# Designing a minibinder against the transcriptional repressor AcnR

Target, AcnR from Actinomycetes: MSSPTPERKGQRTRQRILSASRRVFAEVGYEKATIRGIAAAADVDKSSVIQYFGSKSNLFREAVSWTIPVEELTMPNPAETAENYLRGLLSGWAAEPNGPMAVLLRNSMTSEDALELLREQVTDHAVSSVAATIEQPDARLRAALLSAVLMGIASQRYLLQMPDLAAASDDEIVALMSPLLTALISGENA

Starting binder: MTPFETILAIFFGGDADIAAKYDFDELEALFDATDISKLTIDEKYPYLFARAQNRQNVALYEEARQ

A model of the two together, with the target as the first chain:
Amino acid sequence: MSSPTPERKGQRTRQRILSASRRVFAEVGYEKATIRGIAAAADVDKSSVIQYFGSKSNLFREAVSWTIPVEELTMPNPAETAENYLRGLLSGWAAEPNGPMAVLLRNSMTSEDALELLREQVTDHAVSSVAATIEQPDARLRAALLSAVLMGIASQRYLLQMPDLAAASDDEIVALMSPLLTALISGENA
Amino acid sequence: MTPFETILAIFFGGDADIAAKYDFDELEALFDATDISKLTIDEKYPYLFARAQNRQNVALYEEARQ
């Protein structure tokens, strides 16, 4: 491994803080988390956390934001696109139940800062990026409905643990929902 | 640990000690070293989301420096 430059060392320290903060926010929530507690979890000085992120709010924003890889999920066949969105959602939550999306959704129920960030994440990032890939009239409304369905499934299955959705397999959910989401992405109004 | 297992530890596991071993170029190398064609369906989508997240992290870092 090459010797790190000051900038590369700064990137590594930033990554350490970011990773530790995500765990802290998942464990104690945004309101109870402190810069001191995050610094301790990251094994860095409190001044380093402030230096790289400025505030708990900025750090939280970066720790729990997610990006949808729309180019990789979008396929020429819209049924494949629908399945990619469904499986991407289900696999992401299954791989890390306390991942960025789950942590943000939970905190939005008790924190105005988290709720504002959730609105921004959904409206300015998720809906906009998905809408850019939809070649139909009403692309933003179609993307917003897709997001609403996906968030509804994820929140009820993983966050609220509603019995029917928690018990259903990924394959059962994909089989029933894929035709509906395909129609949203590419369907003509019948 | 495989490159993919390292990616999961960093982006989903919250492992600060592992995360501190990688700058942005080294993280991209982990993604490049992971053969997507050999990932299961349950692994493929976490990989894609983590890579998108990493690229967003780089963009946010560059914004903060300006």

All structures here are predicted, and every verdict on binding is computed from them rather than measured.

## Trial 1

Q: Binder Ala20 rests against target Arg16, and binder Ile41 against target Arg87. Is A20G+I41R good or bad for binding?

A: Good, by prediction. Gly20 only grazes the target, while Arg41 stays against Arg87 and forms a salt bridge with target Asp171. That bridge may outweigh the repulsion between the arginines, though neither change is tested alone. This design becomes the template, the running best on which trials build.

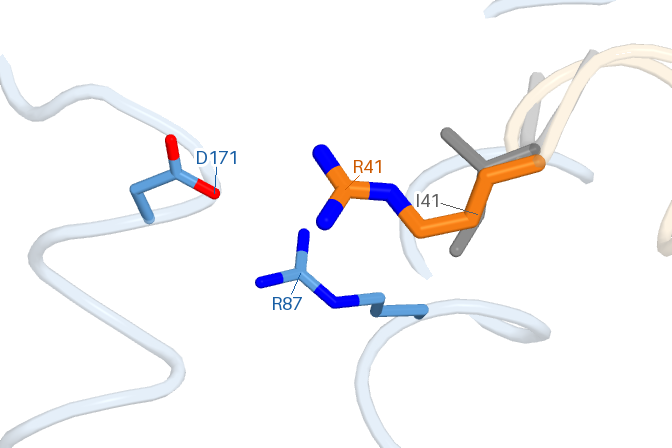
I41R beside target Arg87 and Asp171, with the old side chain gray, the new one orange and target residues blue. In every panel, a dashed line is a polar contact in that particular model; the text follows the consensus of the predictions, so the two can differ.

## Trial 2

Q: Binder Phe24 touches target Gln11 and Gln15, and binder Leu60 meets target Glu62. Is F24S+L60N bad news for binding?

A: No, the prediction is neutral, and the template stays. Ser24 keeps a backbone hydrogen bond to Gln11 and adds one from its side chain, perhaps offsetting the lost ring. Asn60 still meets Glu62.

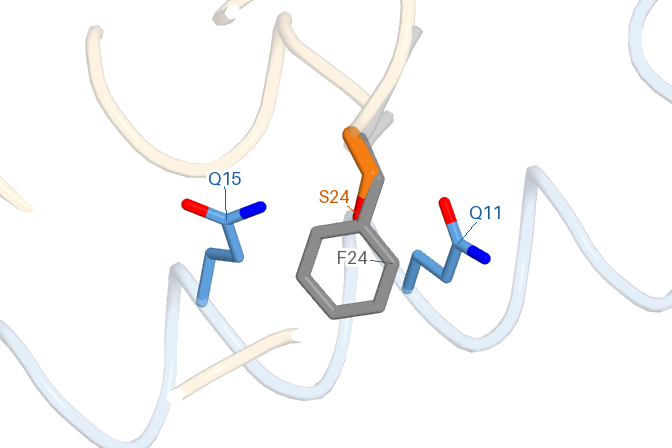
F24S with target Gln11 and Gln15.

## Trial 3

Q: Binder Asp25 pairs with target Arg8. Binder Tyr45 lies across target Leu73, Asn84, Arg87 and Gly88, hydrogen bonding to Asn84. How does predicted affinity respond to D25Q+Y45D?

A: It falls. Gln25 loses the salt bridge, and Asp45 reaches only Gly88. A short, charged side chain probably cannot replace the broad surface of tyrosine.

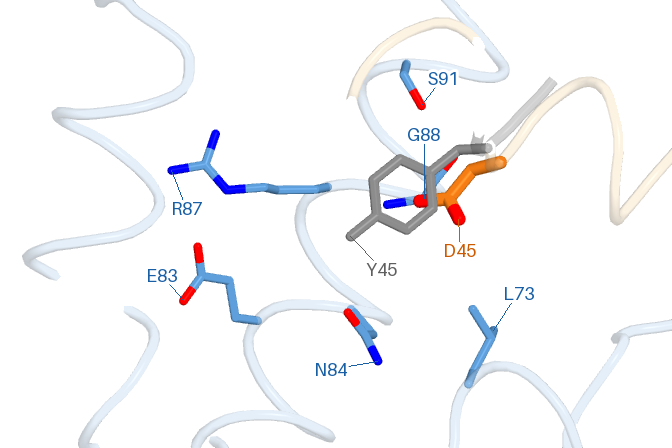
Y45D among target Leu73, Asn84, Arg87 and Gly88.

## Trial 4

Q: Binder Phe11 brushes target Arg22, and binder Asp23 forms salt bridges with target Arg8 and Arg12. What is the expected effect of F11D+D23N?

A: Essentially none is expected. Asp11 skims target Glu96. Asn23 loses both bridges but still sits against target Arg8 and Gln11, suggesting that charge here is dispensable.

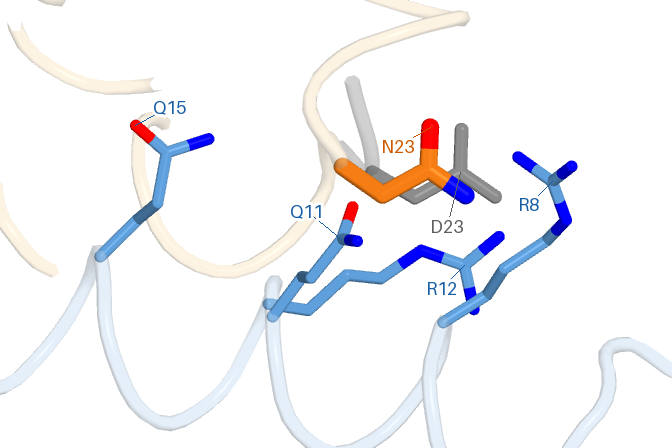
D23N near target Arg8, Gln11 and Arg12.

## Trial 5

Q: Binder Glu26 pairs with target Arg12, while binder Phe49 nestles against target Pro69, Leu73 and Gly88. Good or bad for binding: E26P+F49L?

A: Bad, in the model. Pro26 has no stable contact, Leu49 only grazes target Thr67, and binder Tyr45 loses target Asn84 and Arg87. Leucine may underfill the ring's site, and proline may strain its helix.

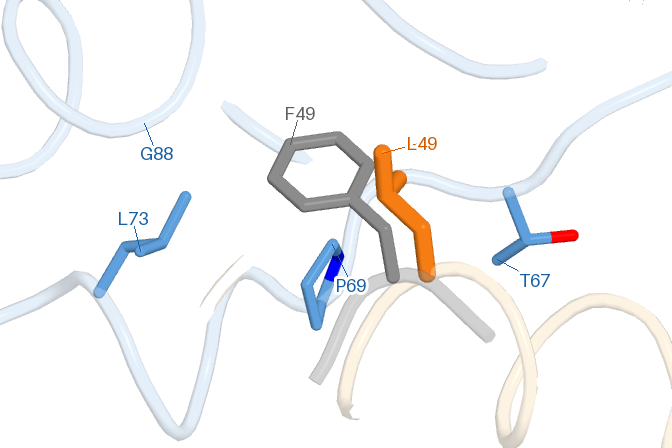
F49L with target Thr67, Pro69, Leu73 and Gly88.

## Trial 6

Q: Binder Asp25 bridges to target Arg8, and binder Leu48 leans on target Pro69 and Glu72. Does D25E+L48F spell trouble?

A: No, predicted binding is about the same, so the template stands. Glu25 keeps the bridge and Phe48 keeps both neighbors. Each change apparently preserves the relevant chemistry.

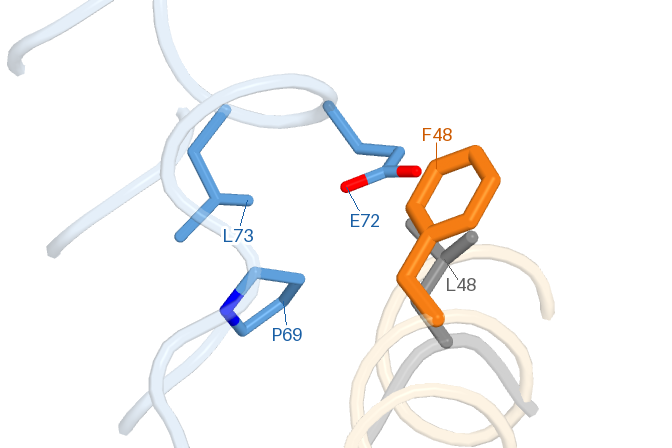
L48F beside target Pro69, Glu72 and Leu73.

## Trial 7

Q: Binder Gly20 lightly contacts target Arg12 and Arg16, as binder Tyr22 does target Arg12 and Gln15. What happens to predicted affinity with G20Q+Y22V?

A: It falls sharply. Gln20 hydrogen bonds to Arg16, but binder Asp17 loses its salt bridge to that arginine. Val22 just brushes Arg12. Glutamine may displace a better partner, or valine may reshape the binder's loop.

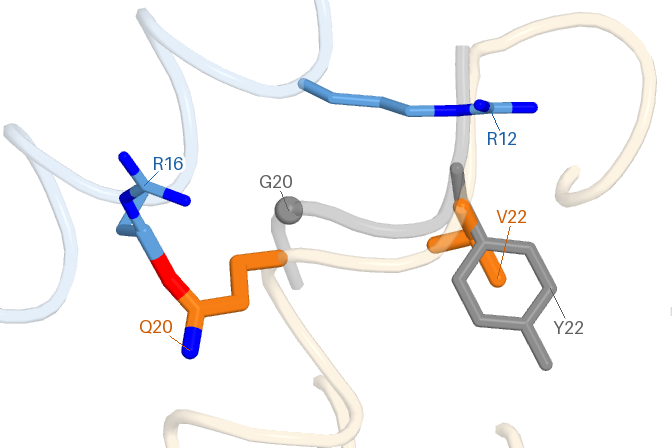
G20Q+Y22V with target Arg12 and Arg16.

## Trial 8

Q: Binder Ala52 sits against target Thr67 and Pro69, and binder Gln53 hydrogen bonds to the backbone of target Ser65. In short, what should A52L+Q53R do?

A: It is expected to diminish binding. Leu52 keeps the same partners. Arg53 gives up the hydrogen bond and lies against target Pro100, near target Arg22. The lost bond and neighboring positive charges are plausible causes.

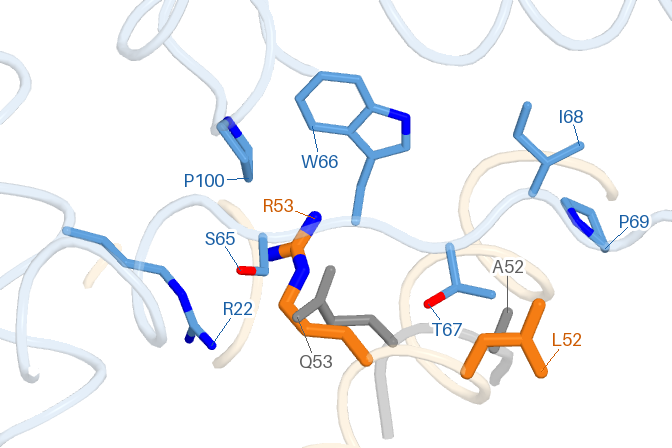
A52L+Q53R among target Arg22, Ser65, Thr67, Pro69 and Pro100.

## Trial 9

Q: Binder Tyr22 skims target Arg12 and Gln15, and binder Phe49 covers target Pro69, Leu73 and Gly88. Is Y22T+F49H good or bad?

A: Bad for predicted binding. Thr22 keeps the faint contacts, while His49 trades its packing for a hydrogen bond to the backbone of target Thr67. A smaller, polar ring probably suits this nonpolar patch poorly, although Y22T may contribute.

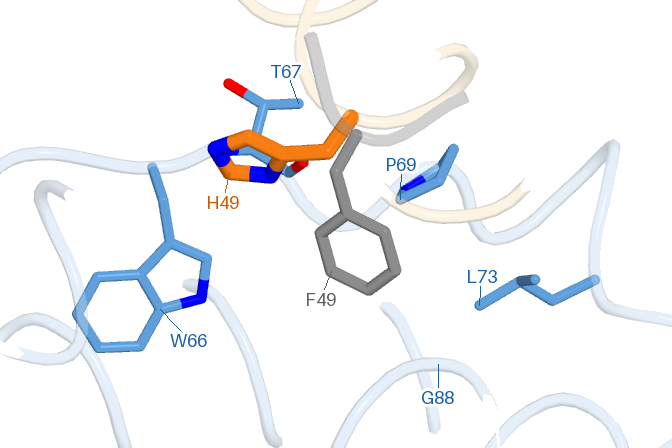
F49H near target Thr67, Pro69, Leu73 and Gly88.

## Trial 10

Q: Binder Phe24 touches target Gln11 and Gln15, and binder Tyr61 lies against target Glu7, Gln11 and Arg14. Frankly, is F24K+Y61E bad news?

A: Yes, predicted binding suffers greatly. Lys24 holds on to Gln11 and Glu61 pairs with Arg14, but salt bridges vanish between binder Asp23 and target Arg12, and between binder Arg65 and target Glu7. Since serine is tolerated at position 24, the likelier causes are losing Tyr61 or placing lysine beside an arginine-rich target helix.

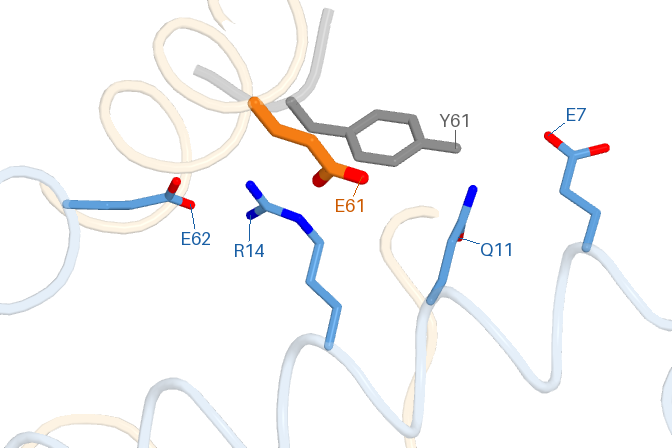
Y61E with target Glu7, Gln11, Arg14 and Glu62.

## Trial 11

Q: Binder Tyr22 grazes target Arg12 and Gln15, while binder Leu48 meets target Pro69 and Glu72. Where does Y22L+L48S take predicted affinity?

A: Down. The Leu22 backbone hydrogen bonds to Gln15, and Ser48 keeps both neighbors, so the contacts do not explain the decline.

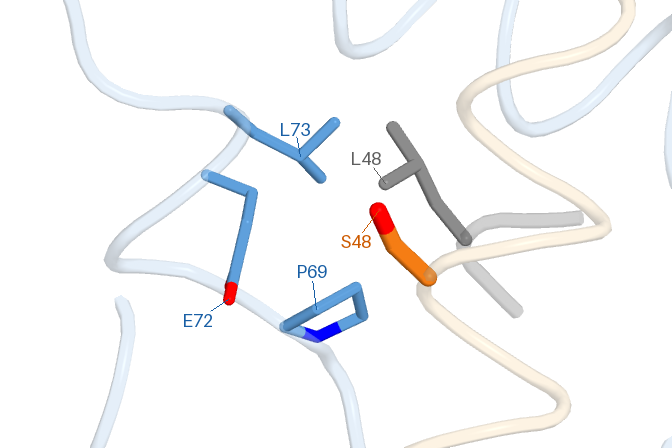
L48S beside target Pro69, Glu72 and Leu73.

## Trial 12

Q: Binder Asp25 pairs with target Arg8, and binder Arg55 hardly reaches target Glu72. What effect is expected from D25L+R55Y?

A: Little or none is expected, and the template is unchanged. Leu25 only brushes Arg8, and Tyr55 finds no lasting partner. The Asp25 bridge appears optional, which points toward Y45D as the problem in trial 3.

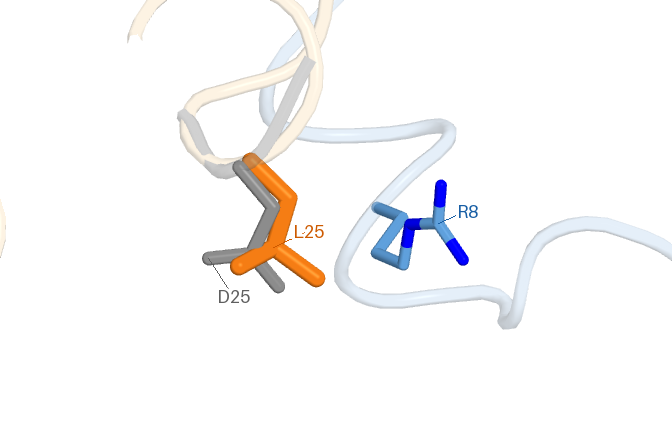
D25L next to target Arg8.

## Trial 13

Q: The backbone of binder Asp15 hydrogen bonds to target Ser19, and binder Tyr22 lightly touches target Arg12 and Gln15. Good or bad: D15G+Y22D?

A: Very bad, by prediction. The variant cannot be placed reliably on the target, so its contacts are unknown. Both changes fall in loops and might disturb how the binder's helices are arranged.

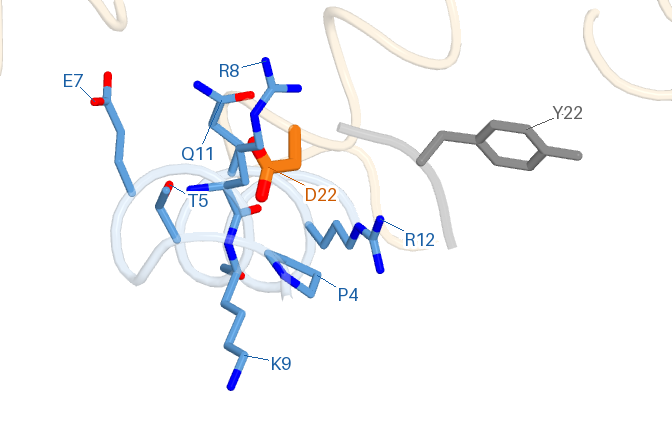
Y22D, with the variant laid onto the template's pose, near target Arg8, Gln11 and Arg12.

## Trial 14

Q: Binder Lys21 skims target Arg12. Binder Gln56 rests on target Trp66 and hydrogen bonds to target Thr67. Is K21Q+Q56H bad news for binding?

A: No, good news: predicted binding rises, and this becomes the template. Gln21 still only skims Arg12, while His56 lies along target Ser65, Trp66 and Thr67 and hydrogen bonds to Ser65. Binder Phe12 and Phe49 also gain contact with target Trp93. Histidine's flat, polar ring may suit this target loop, though the changes are not tested separately.

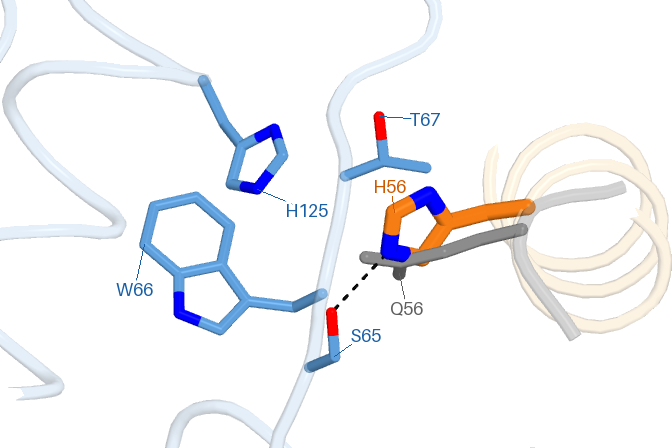
Q56H with target Ser65, Trp66, Thr67 and His125.

## Trial 15

Q: Binder Leu8 has no consistent target partner, and binder Phe24 touches target Gln11 and Gln15. How does predicted affinity move with L8Y+F24Y?

A: It holds steady, and neither change is kept. Tyr24 preserves the old contacts, and Tyr8 hydrogen bonds to target Glu96. Losses elsewhere, including the bond from binder His56 to target Ser65, may cancel the gains.

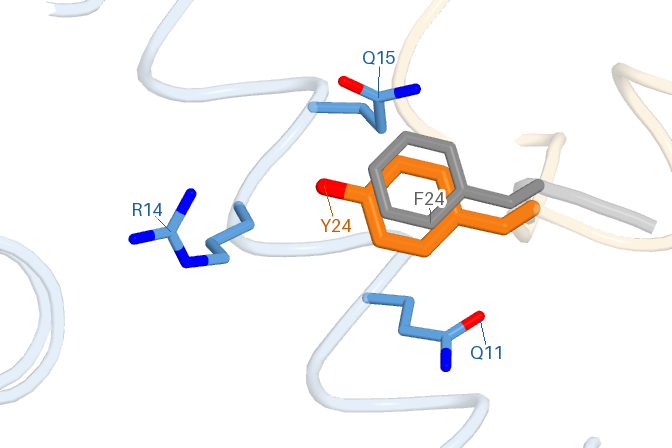
F24Y beside target Gln11, Arg14 and Gln15.

## Trial 16

Q: Binder Asp23 bridges to target Arg8 and Arg12, and binder Phe49 fits against target Pro69, Leu73, Gly88 and Trp93. Briefly, what should D23A+F49Y do?

A: It is expected to have no real effect, so the template stays. Ala23 loses the bridges but still touches target Arg8 and Gln11. Tyr49 keeps all of phenylalanine's partners, consistent with a preference for a six-membered aromatic ring.

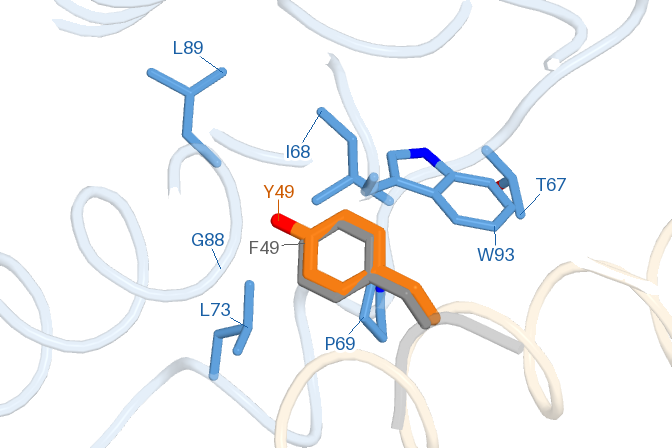
F49Y among target Pro69, Leu73, Gly88 and Trp93.

## What AcnR wants from a binder

The best design carries A20G+K21Q+I41R+Q56H: MTPFETILAIFFGGDADIAGQYDFDELEALFDATDISKLTRDEKYPYLFARAQNRHNVALYEEARQ

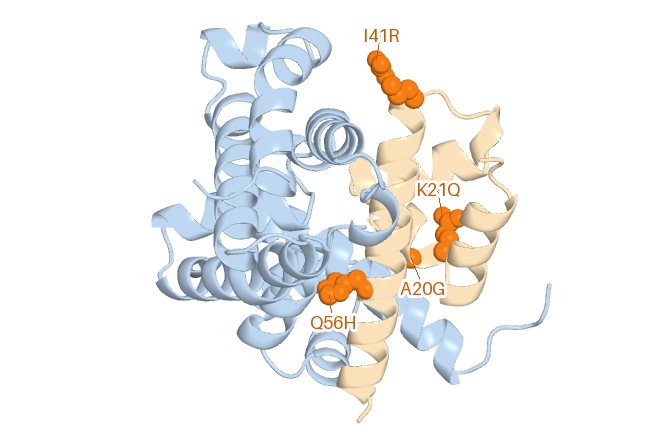
The final complex, with the target pale blue, the binder pale orange and side chains that differ from the start as orange spheres.

This design is predicted to bind far better than the start, with a confidently modelled interface. Because changes come in pairs, lessons about single positions are inferences.

Along the binder's last helix, the predictions favor large aromatics: Tyr45 over target Leu73 and Asn84, phenylalanine or tyrosine at 49 against target Pro69 and Trp93, and probably Tyr61 beside target Gln11 and Arg14. They also favor well-placed polar partners, with binder Arg41 reaching target Asp171, and binder Gln53 and His56 bonding to target Ser65.

Facing the target's arginine-rich helix, the favored binder keeps Gly20 and the bridge from its Asp17 to target Arg16. It also keeps Tyr22, since every design replacing it fares worse despite its light contacts. Binder positions 23 and 25 can each give up their charge, and 24 accepts serine or tyrosine.

The predictions argue against shrinking the key aromatics, putting proline at helical position 26, or adding positive charge at binder position 24 or 53.